# Reading a nanobody interface, one side chain at a time

The target was a bacterial NAD(P)-binding domain-containing protein, and the binder a 116-residue nanobody.

Target sequence: MRITVFGAAGGVGSRVVTEASRRGHEVVAVSRSVRDGFTVGDAGVAADVTRLSAGRDVVIGATRPVDGREHELAATAKALLDGVRPTGARLLLVGGASSLTRPDGVLVQDAPDFPAFLRPIALACTAQLDVVRAESEVDWTYLSPPMSLEPGTRTGAYRLGLDGLVVDGQGNSAISLEDFAVALLDEAERPRHSRSRFTVGY

Starting nanobody: EVQLVESGGGLVQPGRSLTLSCAASGFNIIFPFMGWYRQAPGKQRELVAAIWNINIKYADSVKGRFTISRDNAKNSIYLQMNSLRPEDTALYYCAALDNVELKYYWGQGTQVTVSS

The nanobody started with F33, L47, A50, W52 and K57 gathered around the target's helical F117. Its CDR2 loop met the strand at target S148 and L149, CDR3 reached from target P115 to S173, and framework R70 formed a salt bridge with target E150. Numbering is sequential along each chain, without an antibody scheme.

Nothing was measured: the structures were predicted, and each outcome reflects how a model rated the mutant's interface.

## 1. I30→K

In CDR1, I30 lay against target N172 and hydrogen-bonded to it through the backbone. The lysine mutant scored level with the start and was not kept. It preserved both contacts and added target A174, suggesting that the side chain mattered little to this backbone interaction.

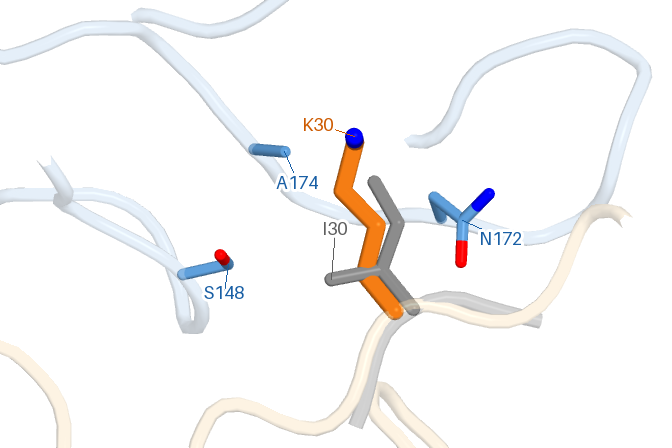
I30→K near target S148, N172 and A174, with the old side chain gray, the new one orange and target residues blue. Dashes in these pictures mark polar contacts in a single prediction; the text follows the consensus of the predictions, so the two can differ.

## 2. V100→Y

CDR3's V100 touched target P103 and V167. Tyrosine came out behind in the prediction. It retained both neighbors and reached target G171, but its ring may have been too bulky between these loops.

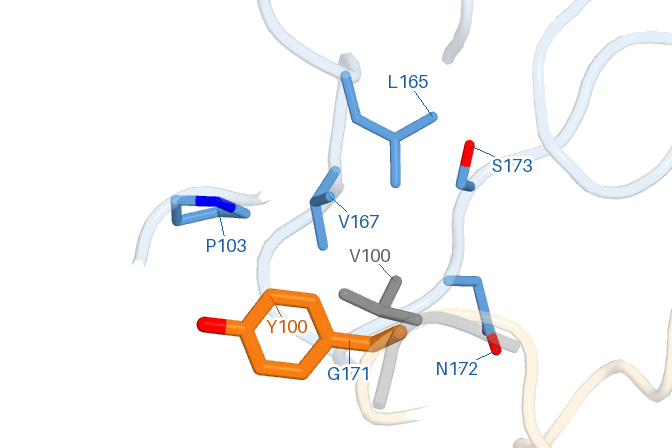
V100→Y among target P103, V167 and G171.

## 3. N99→Y

Next door, N99 rested on target N172 and S173, hydrogen-bonding to the latter's backbone. The tyrosine mutant was predicted to bind far more weakly. It traded those contacts for target M147, and binder E101 lost its backbone bond to target R102. The large ring probably displaced the loop.

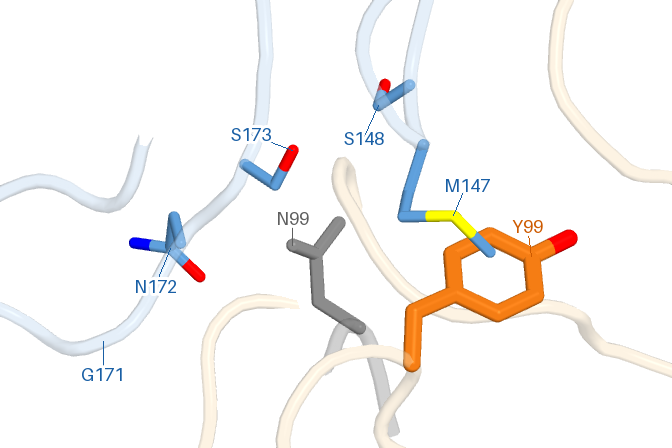
N99→Y beside target M147, N172 and S173.

## 4. W52→Y

W52 in CDR2 covered target F117 and L118. Tyrosine left predicted binding essentially unchanged, so tryptophan stayed. The smaller ring reached the same hydrophobic pair, which apparently accepted either aromatic.

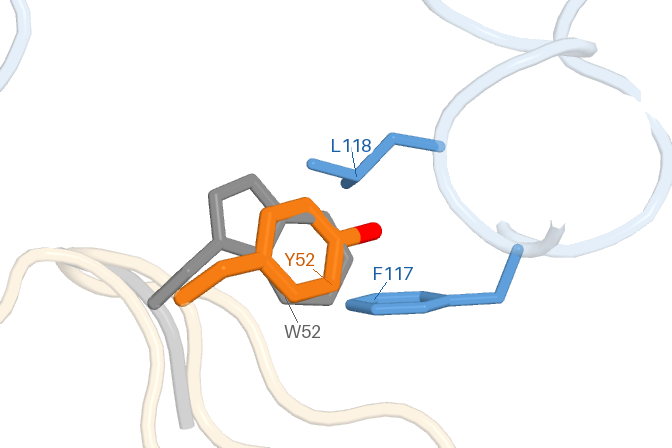
W52→Y against target F117 and L118.

## 5. A50→L

CDR2's A50 put its methyl group against target F117. Leucine was computed to be unfavorable. It still touched F117, but binder L47 and K57 lost that ring, and W52 lost target L118. Despite gains elsewhere, including a salt bridge from binder E101 to target R102, the added bulk seemed to disrupt the cluster.

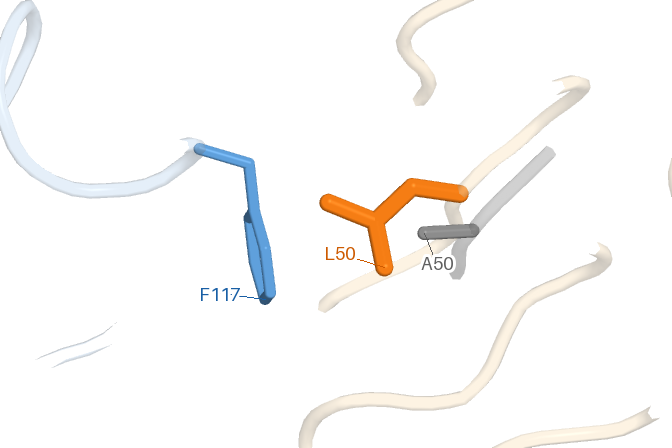
A50→L next to target F117.

## 6. A50→T

The same alanine beside target F117 became threonine. This mutant scored far below the start, and the model could not place it reliably. Threonine is smaller than leucine, so size alone was an unlikely explanation; its hydroxyl or its branching near the backbone may have suited this snug, nonpolar spot poorly.

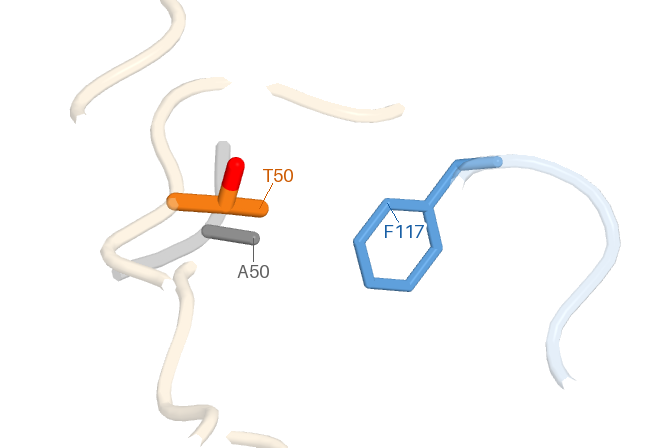
A50→T with target F117.

## 7. F33→M

F33 in CDR1 also leaned on target F117. The methionine mutant was predicted to bind more tightly and became the running best. M33 touched both P115 and F117 on the target, while binder N99 shifted its packing from target S173 to M147. A flexible hydrophobic chain plausibly followed this surface better than a rigid ring.

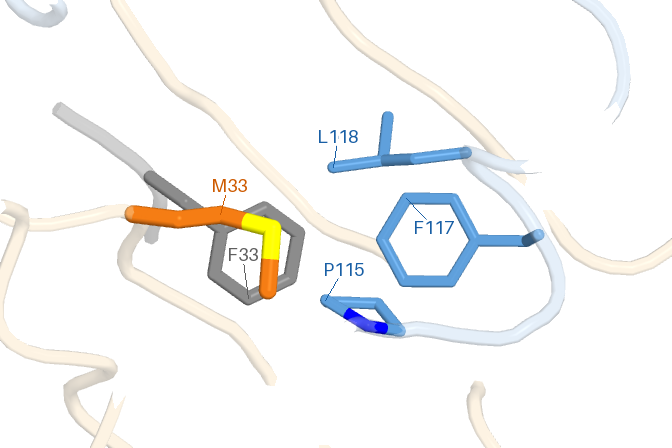
F33→M near target P115, F117 and L118.

## 8. F31→Y

CDR1's F31 sat on target N172 and A174. Tyrosine tied with the running best in the prediction and was set aside. The ring kept the same partners, so its hydroxyl seemed to add little. A new hydrogen bond between binder N55 and target R64 brought no evident benefit.

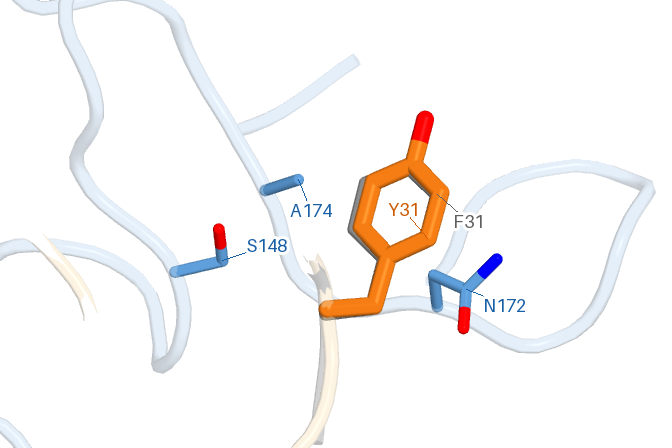
F31→Y beside target S148, N172 and A174.

## 9. L102→Q

The nanobody's L102, in CDR3, nestled against target V108 and A111. With glutamine, the design was expected to be a much weaker binder. No dependable arrangement emerged, but burying a polar amide against these nonpolar side chains would probably be costly.

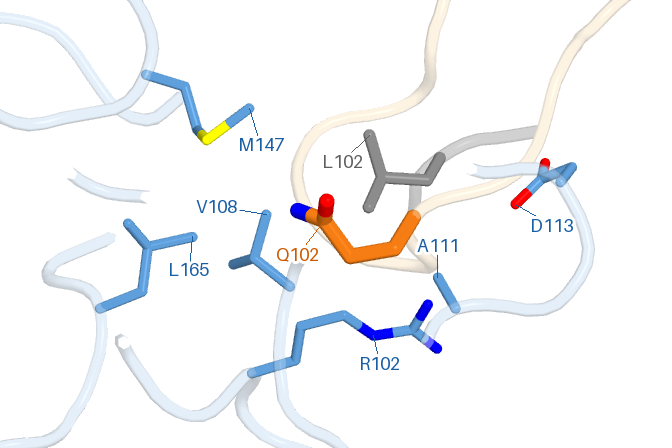
L102→Q among target R102, V108 and A111.

## 10. N99→H

In the running best, N99 touched target M147 and still bonded to the backbone of target S173. Histidine scored below it, although it kept both interactions and added packing against target N172 and S173. The contacts did not explain the drop; as with tyrosine, a ring may have fitted less comfortably than a compact amide.

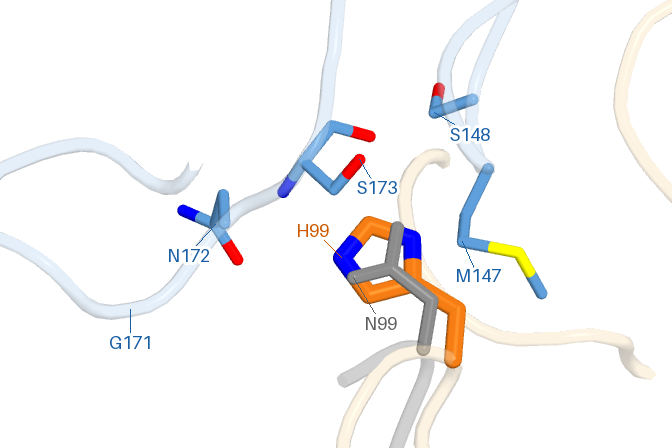
N99→H near target M147, N172 and S173.

## 11. I54→W

I54 in CDR2 only grazed target R64, L149 and P151. The tryptophan mutant was predicted to bind more weakly. Yet it pressed against target V12, R64, L149 and L177 and hydrogen-bonded to the L149 backbone. Those extra contacts offered no clear reason for the decline.

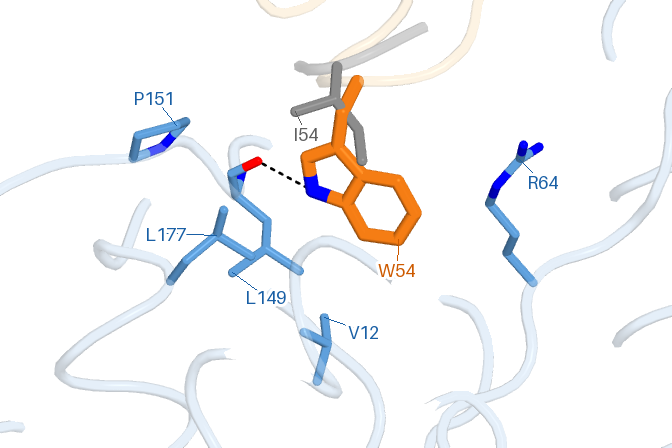
I54→W among target V12, R64, L149, P151 and L177.

## 12. N53→Y

CDR2's N53 hydrogen-bonded to the backbones of target M147 and L149, lay along S148 and L149, and bonded to target E150 through its own backbone. Tyrosine came out far behind in the prediction, leaving the binding geometry uncertain. A long aromatic side chain probably could not reproduce the amide's close pairing with the target backbone.

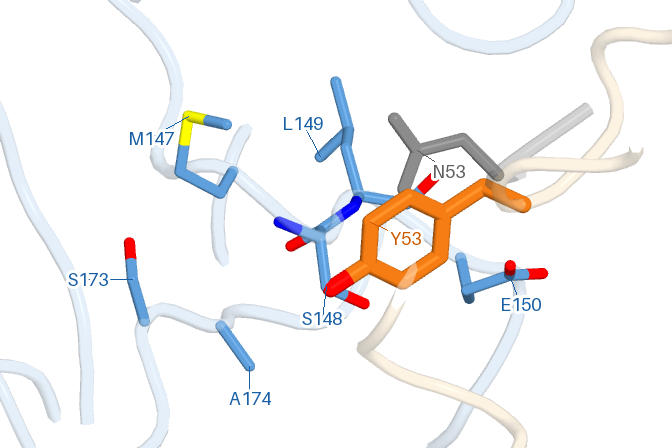
N53→Y, overlaid on the earlier design's pose, beside target M147, S148, L149 and E150.

## 13. L102→W

Binder L102, against target V108 and A111, was next replaced with tryptophan. This was computed to be strongly unfavorable. The ring touched target V108 and M147 but left A111, and binder E101 lost its backbone bond to target R102. Being hydrophobic was apparently not enough when the side chain was this large.

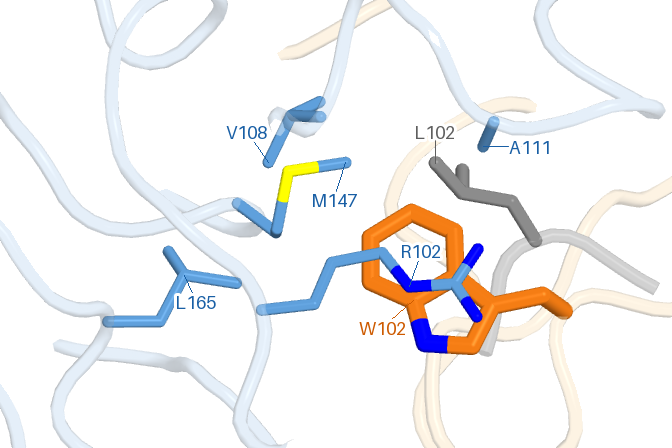
L102→W near target R102, V108, A111 and M147.

## 14. L97→D

L97 in CDR3 rested on target P115. The aspartate mutant scored far below the running best, with no trustworthy model of the complex. Proline's nonpolar ring offers a carboxylate nothing in exchange for lost water, a likely source of the penalty.

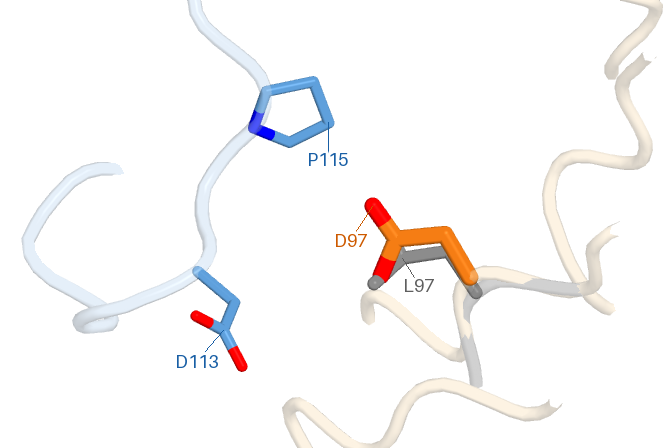
L97→D, overlaid on the earlier design's pose, with target D113 and P115.

## 15. L102→V

Valine took the place of binder L102 beside target V108 and A111. It came out ahead in the prediction and joined M33 in the running best. V102 touched target A111 and F114, while hydrogen bonds appeared from binder N55 to target R64 and from the binder's Y104 backbone to target D113. A shorter side chain that stayed nonpolar may have let CDR3 settle closer.

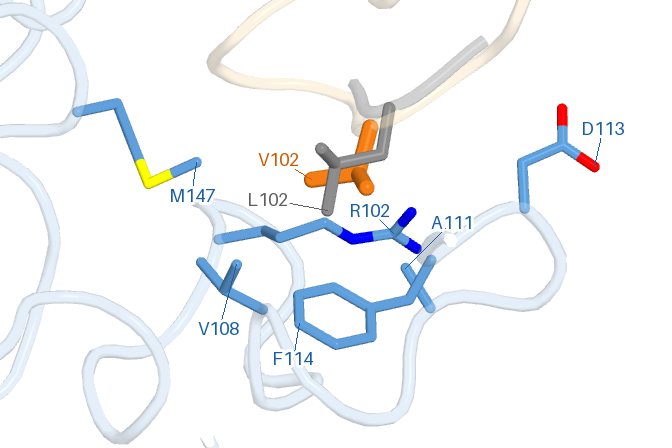
L102→V among target V108, A111, D113 and F114.

## 16. E101→D

CDR3's E101 held target R102 through a backbone hydrogen bond. Aspartate scored about the same, and glutamate was retained. The bond survived, as seemed reasonable for an interaction that did not use the shortened side chain.

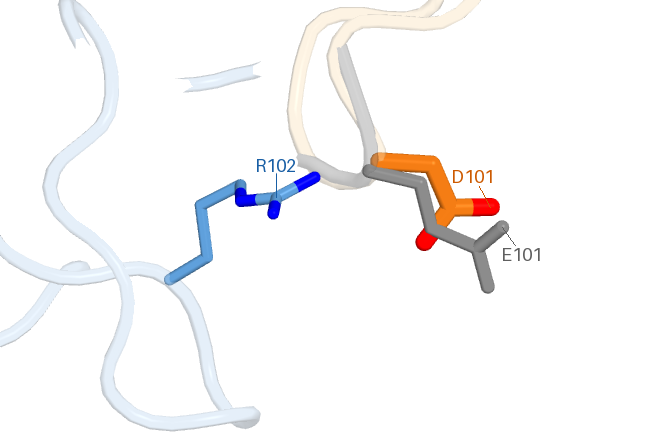
E101→D next to target R102.

## 17. Y104→M

Y104 in CDR3 lay against target D113 and bonded to it through the backbone. The methionine mutant was expected to be a stronger binder and was carried forward. M104 kept both interactions and reached target P115, while binder N99 gained a hydrogen bond to target S148. The flexible chain probably fitted the proline better.

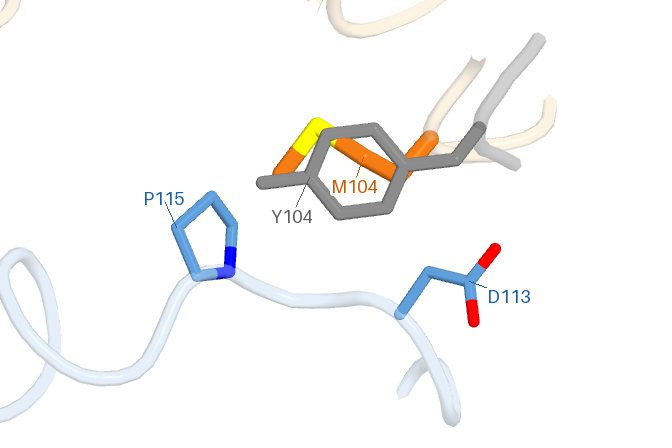
Y104→M beside target D113 and P115.

## The final design and what this target wants

The best design overall carried F33→M/L102→V/Y104→M. It was predicted to bind far more tightly than the start, with a confidently modelled interface.

Final nanobody: EVQLVESGGGLVQPGRSLTLSCAASGFNIIFPMMGWYRQAPGKQRELVAAIWNINIKYADSVKGRFTISRDNAKNSIYLQMNSLRPEDTALYYCAALDNVEVKMYWGQGTQVTVSS

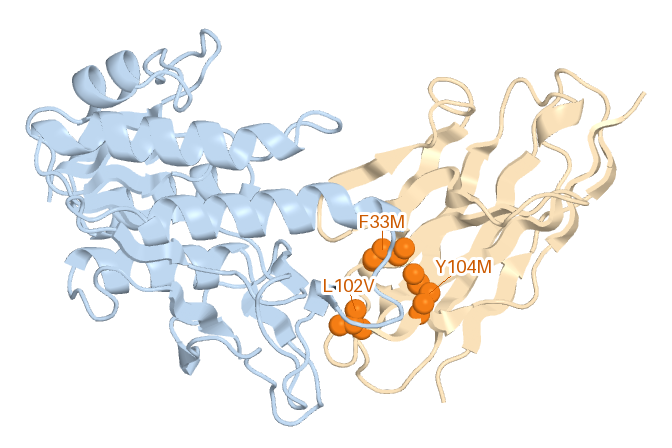
The final complex, with the target pale blue, the nanobody pale orange and the F33→M/L102→V/Y104→M side chains as orange spheres.

The predictions favored well-fitted nonpolar side chains along the target surface from V108 to L118. On the nanobody, that meant flexible methionines at 33 and 104, a small alanine at 50, an aromatic at 52, leucine at 97 and a compact valine at 102. They also favored asparagines at binder positions 53 and 99, bonding to the target backbone at M147, L149 and S173. Binder K57 and R70 supplied salt bridges to target D67 and E150, though neither was varied, while binder positions 30, 31 and 101 each tolerated the replacement tried.

The predictions argued against polar or charged replacements at binder positions 50, 97 and 102, and against extra bulk at 50, 53, 54, 99, 100 and 102, even when the larger side chain touched more of the target.